Researcher: The target is ribosome hibernation promoting factor from Francisellaceae: MNIQITGRHVEVTDSIKNYVNEKVGKVEHYFDNITSTKVILDVEKDHQVAEAIVTVPGSEFVAKAEDKDLYAAIDMLEDKLARQLKKHKDKMRCNHGE

The starting nanobody, numbered sequentially along its chain, is: EVQLVESGGGVVQPGGSLRLSCAASGFTFSSYRMSWVRQAPGKGPEWVSSIIAKTGSSYYADSVKGRFTISRDNSKNTLYLQMNSLRPEDTALYYCARESIVRPGVFDKSSQGTLVTVSS

Backbone model:
Amino acid sequence: MNIQITGRHVEVTDSIKNYVNEKVGKVEHYFDNITSTKVILDVEKDHQVAEAIVTVPGSEFVAKAEDKDLYAAIDMLEDKLARQLKKHKDKMRCNHGE
Amino acid sequence: EVQLVESGGGVVQPGGSLRLSCAASGFTFSSYRMSWVRQAPGKGPEWVSSIIAKTGSSYYADSVKGRFTISRDNSKNTLYLQMNSLRPEDTALYYCARESIVRPGVFDKSSQGTLVTVSS
């Protein structure tokens, strides 16, 4: 998966890039047809924000998390994306077979 | 004063192992994400691994994944790097670094470094 990472008020260093790729990249385990993933990081003194836009055929999932620690925000972002994609996958199975 | 003092470098044969230590003082160690960085002769710094303060989660550069393990002991204010299956291309000066909380990805304090040489 190629994740497009944009930093606002933060340089996207190799350590940040690797962490985002490892954490957000895990969403492929829940959904095979991801066509794009974009991550926007925004760092202010008291708020560090991670937002993701995950595109699949016919749908777009947006998740946003913040914390005083950017890496914690990225952890929460992964969890939110995983829940949304699993919920969407479960609905698709219900509609097709049930 | 913030201090980071590393140890454990040396000469080892390919396939061998070394364990690096980094003793921290002068700051609340448990609050900071810590990293190992290496610099091979004639090259720029290369990020190796980091460990998250809050969760203890660790992550690695692709070049060392599966061979190196970062860990920390907050009761001893010490950061570790266990290096297994060493290769000649791992030869470098290794140093530990504290990552700024307000400027993610920026190291605001680094140790002087310990040399690791992997050679037959």
């Amino acid at each position: 998966m190629n994740i497009q990472i944009t930093g606002r008020h933060v340089e996207v260093t190799d350590s940040i890039k690797n962490y985002v790729n490892e954490k957000v990249g895990k969403v492929e385990h829940y959904f095979d047809n991801i066509t794009s993933t974009k991550v926007i990081l925004d760092v202010e003194k008291d708020h560090q924000v991670a937002e993701a836009i995950v595109t699949v055929p016919g749908s777009e999932f947006v998740a946003k998390a913040e914390d005083k620690d950017l890496y914690a925000a990225i952890d929460m972002l992964e969890d939110k994306l995983a829940r949304q994609l699993k919920k969407h996958k479960d609905k698709m199975r219900c509609n097709h077979g049930e | 004063e913030v201090q980071l003092v590393e140890s454990g470098g040396g000469v080892v044969q390919p396939g061998g192992s070394l364990r690096l230590s980094c003793a921290a003082s002068g700051f609340t160690f448990s609050s900071y994400r810590m990293s190992w960085v290496r610099q091979a002769p004639g090259k720029g710094p290369e990020w190796v691994s980091s460990i998250i303060a809050k969760t203890g989660s660790s992550y690695y550069a692709d070049s060392v994944k599966g061979r190196f393990t970062i860990s920390r002991d907050n009761s001893k204010n010490t950061l570790y790097l266990q290096m297994n299956s060493l290769r000649p291309e791992d030869t470098a000066l290794y140093y530990c670094a504290r990552e700024s909380i307000v400027r993610p990805g920026v190291f605001d304090k680094s140790s002087q470094g310990t040399l690791v040489t992997v050679s037959s």

Modeller: All structures and binding outcomes here are predictions from computer-generated interfaces, not measurements.

Researcher: What do the binder edits Y59F and P104Y do?

Modeller: The design ranks lower than the start, which stays as the working design. Phenylalanine lacks the hydroxyl available for Y59's hydrogen bond to target Y71, and tyrosine is much bulkier than P104, which rests against target V10, V43, Q48 and L70. No reliable pose emerges, so either could be responsible.

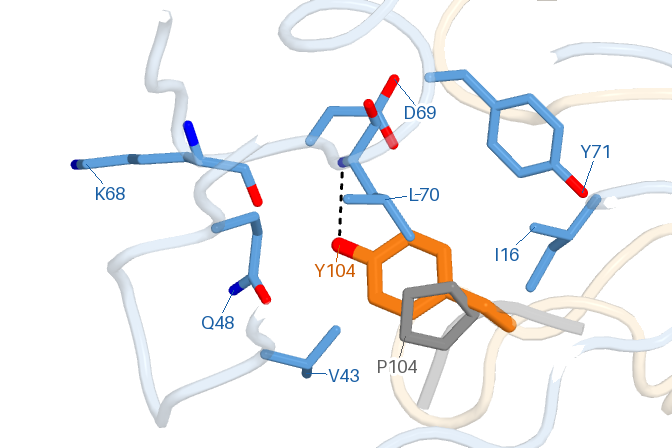
P104Y near target V43, Q48 and L70, with the old side chain gray, the new one orange and target residues blue. Dashes in these pictures mark polar contacts in a single prediction; the text follows the consensus of the predictions, so the two can differ.

Researcher: What about I52T, Y59T and G105M?

Modeller: This ranks worse, with no dependable placement. Binder I52 and Y59 both lie against target Y19 and Y71, and small, polar threonines probably cover those rings poorly. Methionine also adds bulk where G105 just grazes target T13, S15, I16 and Y71.

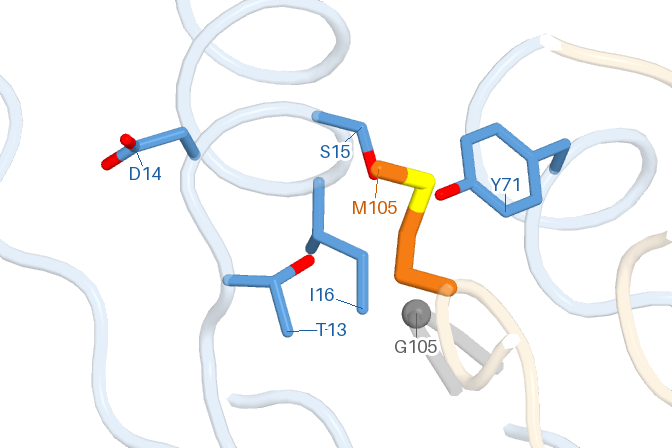
G105M laid onto the earlier pose, near target T13, S15, I16 and Y71.

Researcher: And S50M, I52F and G105D?

Modeller: The modelled interaction gets weaker, and its geometry is uncertain. The edits enlarge binder residues beside target S15, Y19 and Y71, so crowding is plausible. Aspartate at 105 may also bury a charge near target I16.

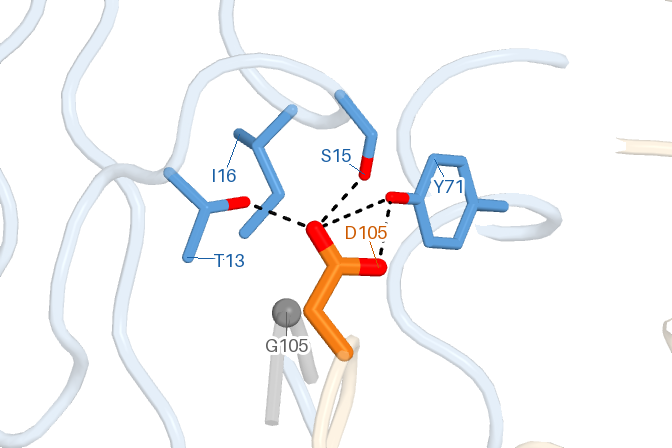
G105D with target T13, S15, I16 and Y71.

Researcher: How do I52V, E99D and G105L fare?

Modeller: They come out behind in the prediction. Binder I52 and E99 both touch target Y71, with E99 hydrogen-bonding to it. Both get shorter while 105 grows, and without a trustworthy pose these effects cannot be separated.

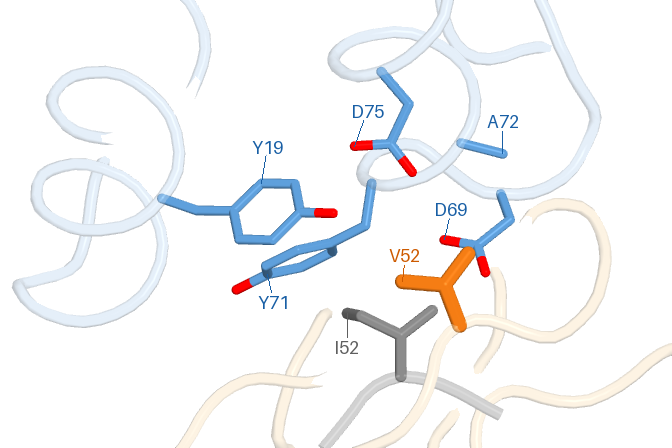
I52V with target Y19, D69 and Y71.

Researcher: What happens with P104K and G105R?

Modeller: The design ranks lower and finds no settled position. Proline restricts the backbone, while glycine allows unusual turns. Replacing both with long, charged residues may distort the binder loop that meets hydrophobic target V10, V43 and L70.

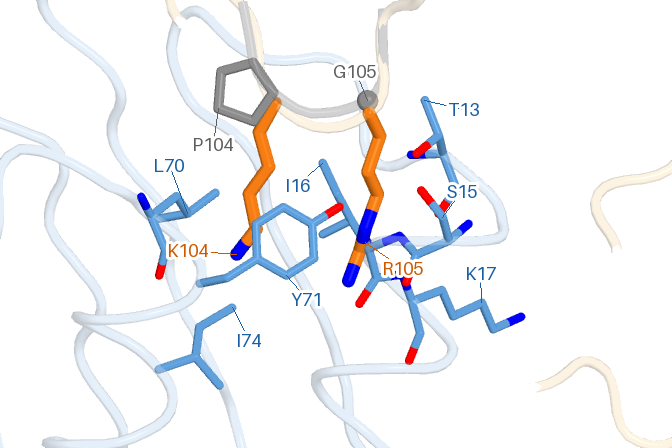
P104K and G105R laid onto the earlier pose, near target I16, L70 and Y71.

Researcher: What about K54R and Y59W?

Modeller: This ranks higher and becomes the working design. Binder K54 only brushes target D67, whereas R54 forms a salt bridge with target D69. W59 keeps the packing on target S15, Y19 and Y71, adds N18, and trades the hydrogen bond to Y71 for one to the S15 backbone. Its broad ring and NH donor seem suited to this helix surface, though either edit could supply the gain. Binder I101 loses its backbone hydrogen bond to target Q48.

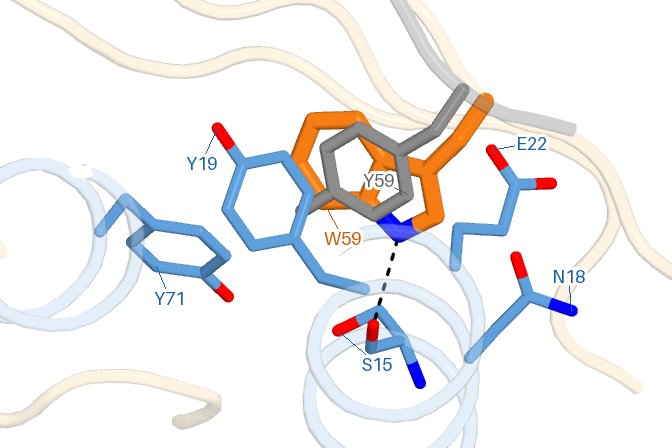
Y59W with target S15, N18, Y19 and Y71.

Researcher: From there, what do R33G and W59Y do?

Modeller: The design ranks far worse and cannot be placed reliably. Glycine removes the side chain that pairs with target D69 and leans on target Y71, while tyrosine gives up the tryptophan ring. Both losses may matter.

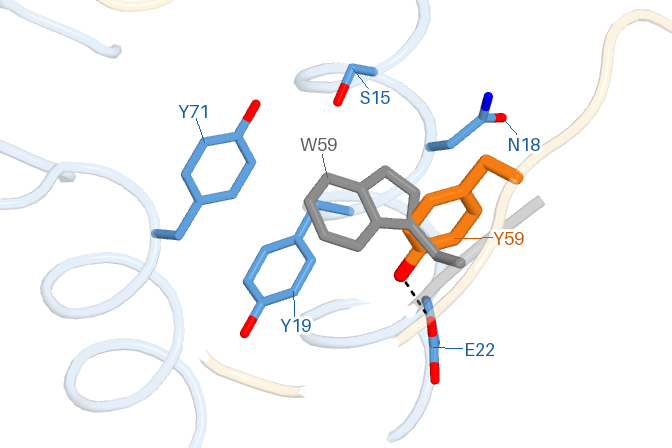
W59Y with target S15, N18, Y19 and Y71.

Researcher: And R33M with S50Y?

Modeller: The modelled interaction gets much weaker, leaving no clear pose. Methionine cannot reproduce R33's salt bridge to target D69, and tyrosine may be too large where binder S50 skims target S15.

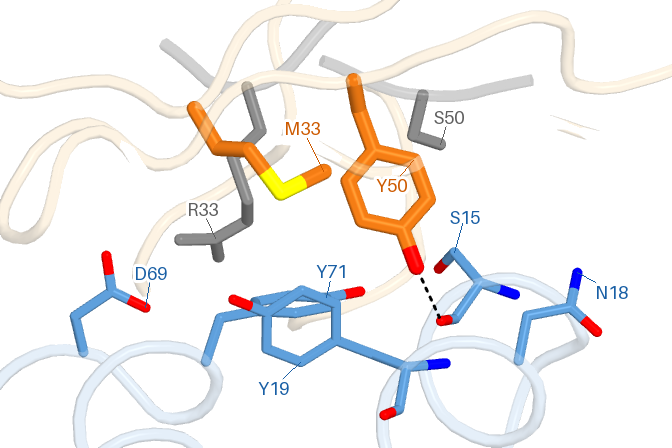
S50Y and R33M with target S15, D69 and Y71.

Researcher: How about R54K, W59Y and I101S?

Modeller: They fall far behind in the prediction. The reversions undo the earlier gain, and serine removes hydrophobic bulk from binder 101. I101 only lightly touches target Q48 and the new pose is uncertain, so the contacts do not explain its part.

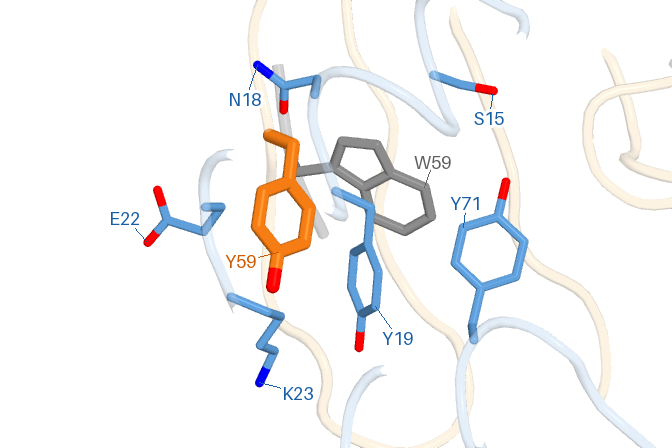
W59Y with target S15, Y19, K23 and Y71.

Researcher: What comes of R33F and W59V?

Modeller: The design ranks lower. Binder F33 lies against target D69 and Y71 but cannot form arginine's salt bridge. V59 reaches only target N18, giving up tryptophan's contacts with S15, Y19 and Y71. A new salt bridge from binder R54 to target D67 apparently does not compensate.

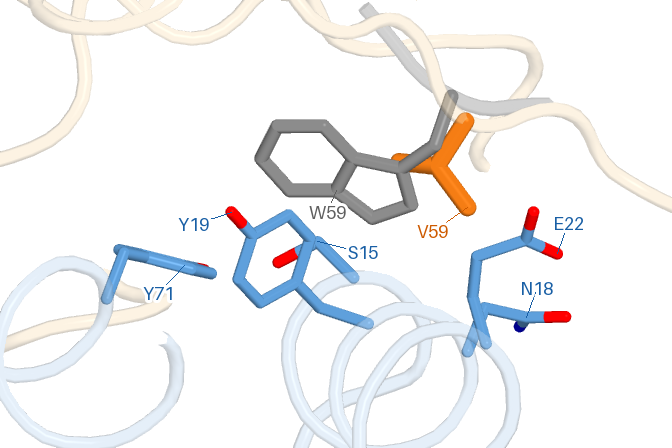
W59V with target S15, N18, Y19 and Y71.

Researcher: And W59T, E99Y and G105V?

Modeller: This ranks much lower, without a credible pose. Around target Y71, the binder loses a large ring at 59 and gains bulk at 99 and 105, which could leave a gap on one side and crowding on another.

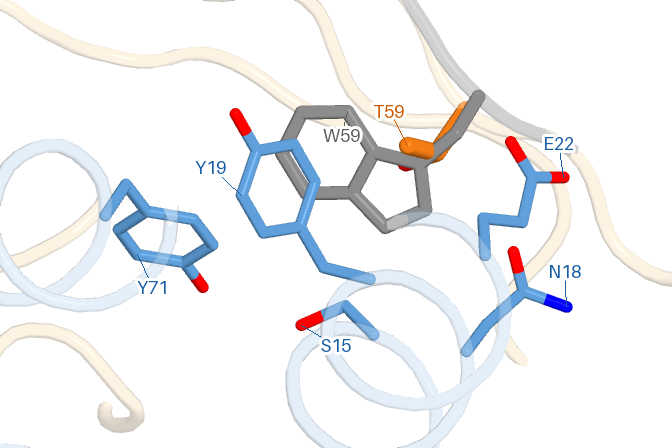
W59T laid onto the earlier pose, near target S15, Y19 and Y71.

Researcher: What do R54K, W59Y and V102T give?

Modeller: A weaker modelled interaction. The salt bridge from binder 54 moves from target D69 to D67, and Y59 hydrogen-bonds to target Y71 but lacks tryptophan's N18 packing and S15 backbone bond. Binder 102 remains at the fringe of target V43 and Q48, so the reversions are the likelier cause.

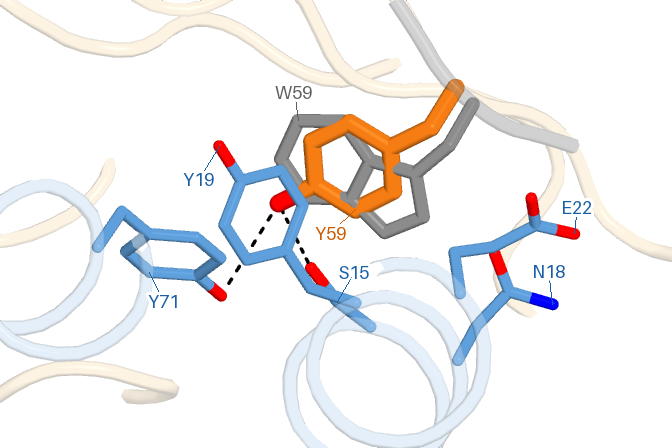
W59Y with target S15, N18, Y19 and Y71.

Researcher: What about S50D and E99D?

Modeller: The design ranks far worse, and its placement is unresolved. Aspartate at 50 may bury a charge near target S15, while shortening binder E99 may break its hydrogen bond to target Y71. This pair alone cannot show which matters.

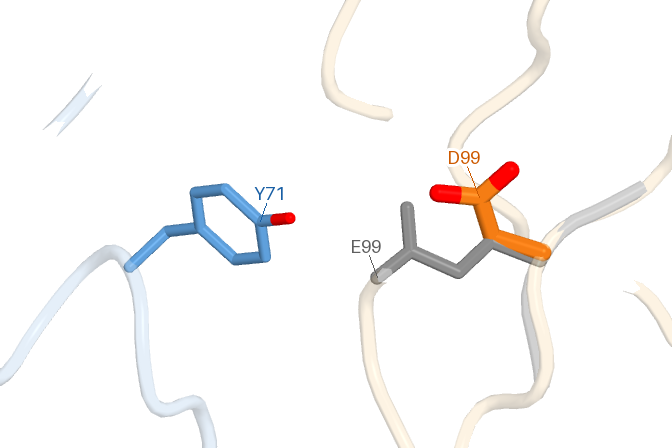
E99D laid onto the earlier pose, beside target Y71.

Researcher: And V106K?

Modeller: It comes out ahead in the prediction and joins R54 and W59 in the working design. Binder V106 has no consistent target contact, but lysine lies along target E11 and T13 and forms a salt bridge with E11. As the only edit, it earns the credit, probably because its length and positive charge recruit an acidic loop residue.

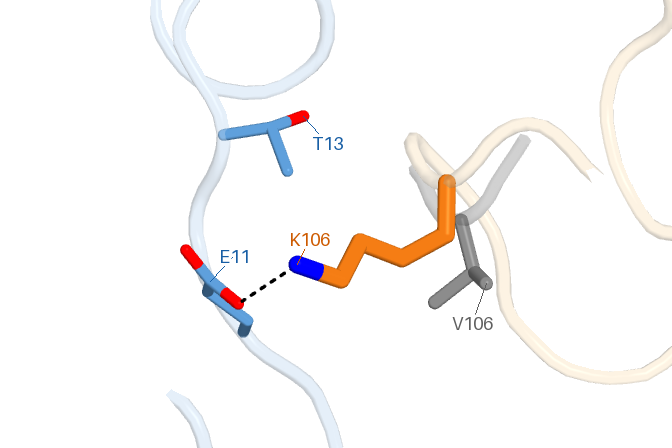
V106K with target E11 and T13.

Researcher: What does W59Y do by itself?

Modeller: It ranks far lower. Tyrosine touches target S15, N18 and Y19, but tryptophan's S15 backbone bond and Y71 packing disappear. Binder I101 regains its backbone bond to target Q48 without rescuing the design. In this setting the prediction clearly favors tryptophan, plausibly because it spans the two target helices.

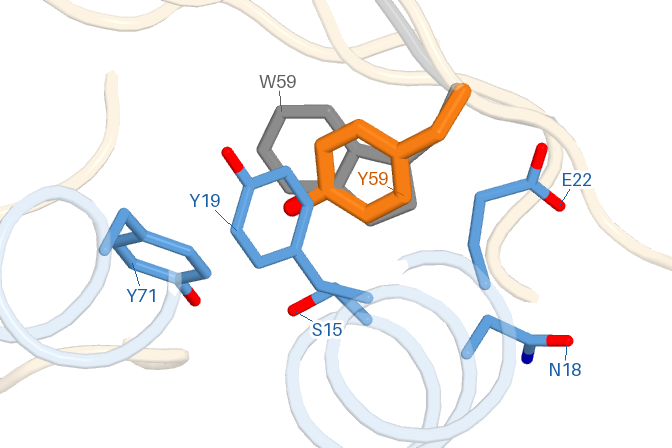
W59Y with target S15, N18, Y19 and Y71.

Researcher: How do P104S and G105S fare?

Modeller: The modelled interaction weakens sharply, with no convincing pose. Serine is a polar substitute for a proline resting on target V43 and L70, and even a small side chain at binder 105 may disturb the turn.

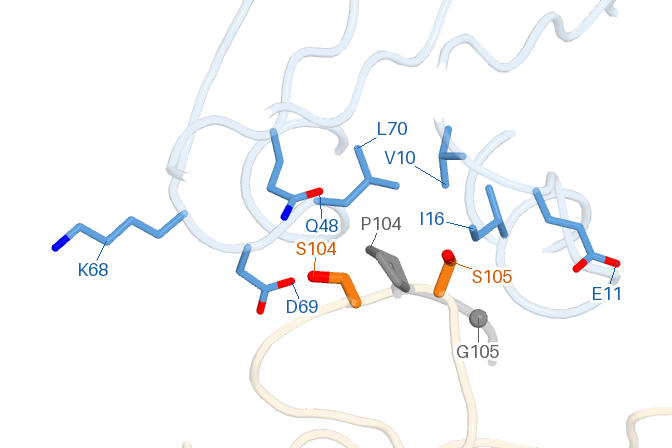
P104S and G105S with target V10, I16, Q48 and L70.

Researcher: And W59N with E99V?

Modeller: That comes out far behind in the prediction, its pose uncertain. Asparagine is probably too small to cover target N18, Y19 and Y71 as W59 does, and valine's side chain cannot make E99's hydrogen bond to Y71.

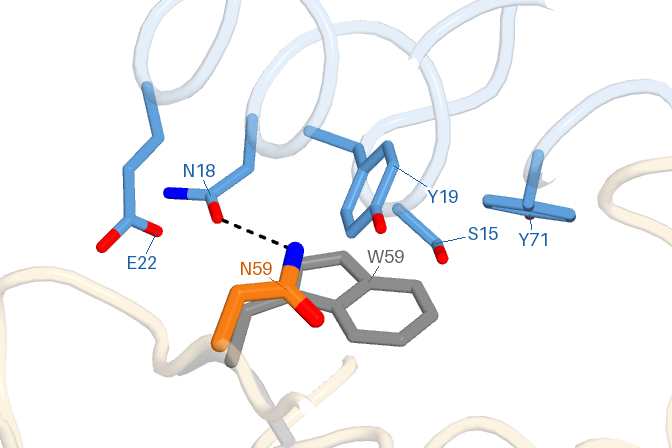
W59N with target N18, Y19 and Y71.

Researcher: What about R54K and E99D?

Modeller: This ranks better, and both edits enter the working design. Binder R54 by now only grazes target D69 and A72, and K54 makes no lasting contact. D99 lets go of target Y71, as does binder I52, and binder Y60 loses its backbone bond to target N18.

Those losses do not explain the gain, but the binder loop may settle better: I101 now makes a backbone bond to target Q48 and touches D69, while P104 reaches target V10. E99D being tolerated here also casts suspicion on S50D in their earlier pairing.

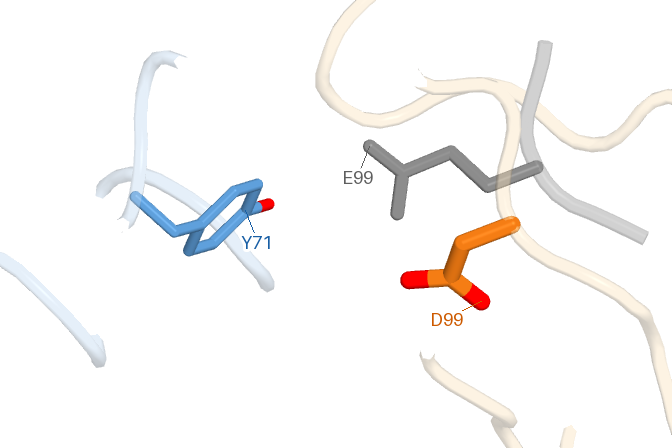
E99D beside target Y71.

Researcher: What happens with R33N, I52M and W59V?

Modeller: The design ranks higher and becomes the working design. Binder N33 replaces the salt bridge to target D69 with a hydrogen bond and leaves Y71, while M52 covers both target Y19 and Y71, where I52 reaches only Y19. V59 keeps target N18 and Y19 but loses Y71 and the S15 backbone bond.

Elsewhere, binder K54 pairs with target D67, binder S57 meets target Y19, and binder Y60 recovers its bond to target N18, though binder I101 leaves D69. Flexible methionine may make up for the smaller residue at 59, but no edit is isolated.

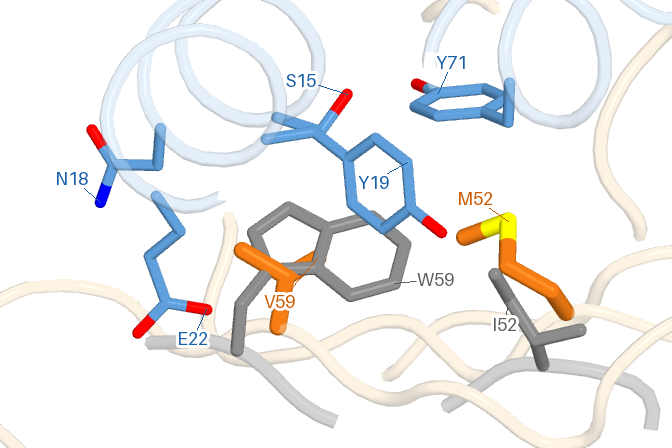
W59V and I52M with target N18, Y19 and Y71.

Researcher: Which design is best overall?

Modeller: This one, carrying R33N, I52M, Y59V, E99D and V106K. It ranks far better than the start and has a confidently predicted interface: EVQLVESGGGVVQPGGSLRLSCAASGFTFSSYNMSWVRQAPGKGPEWVSSIMAKTGSSVYADSVKGRFTISRDNSKNTLYLQMNSLRPEDTALYYCARDSIVRPGKFDKSSQGTLVTVSS

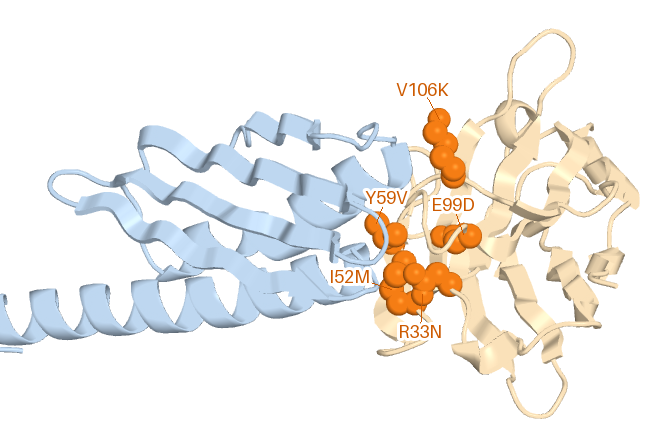
The final complex, with the target pale blue, the binder pale orange and side chains that differ from the start as orange spheres.

Researcher: So what does this target want from a binder?

Modeller: The predictions favor hydrophobic cover over target Y19 and Y71, supplied by binder 52 and 59 together. Tryptophan at 59 beats tyrosine alongside R33 and I52, while valine comes out ahead with N33 and M52 but behind with F33 and I52. Binder W47 rests on target D14, S15 and N18, and the backbones of binder Y60 and I101 bond to target N18 and Q48.

Around that core, they favor partners for the target's acids: a hydrogen-bond donor at binder 33 for D69, and lysines at binder 54, 65 and 106 for D67, E22 and E11. Of these, only K106 has its benefit isolated.

They also favor keeping binder P104 against target V10, V43 and L70, with glycine at 105 and a small serine at 50. Every design that replaces one of these, or puts a nonpolar residue at 33, ranks lower. Those edits always come with others, so avoiding them is a reasonable inference rather than a firm rule.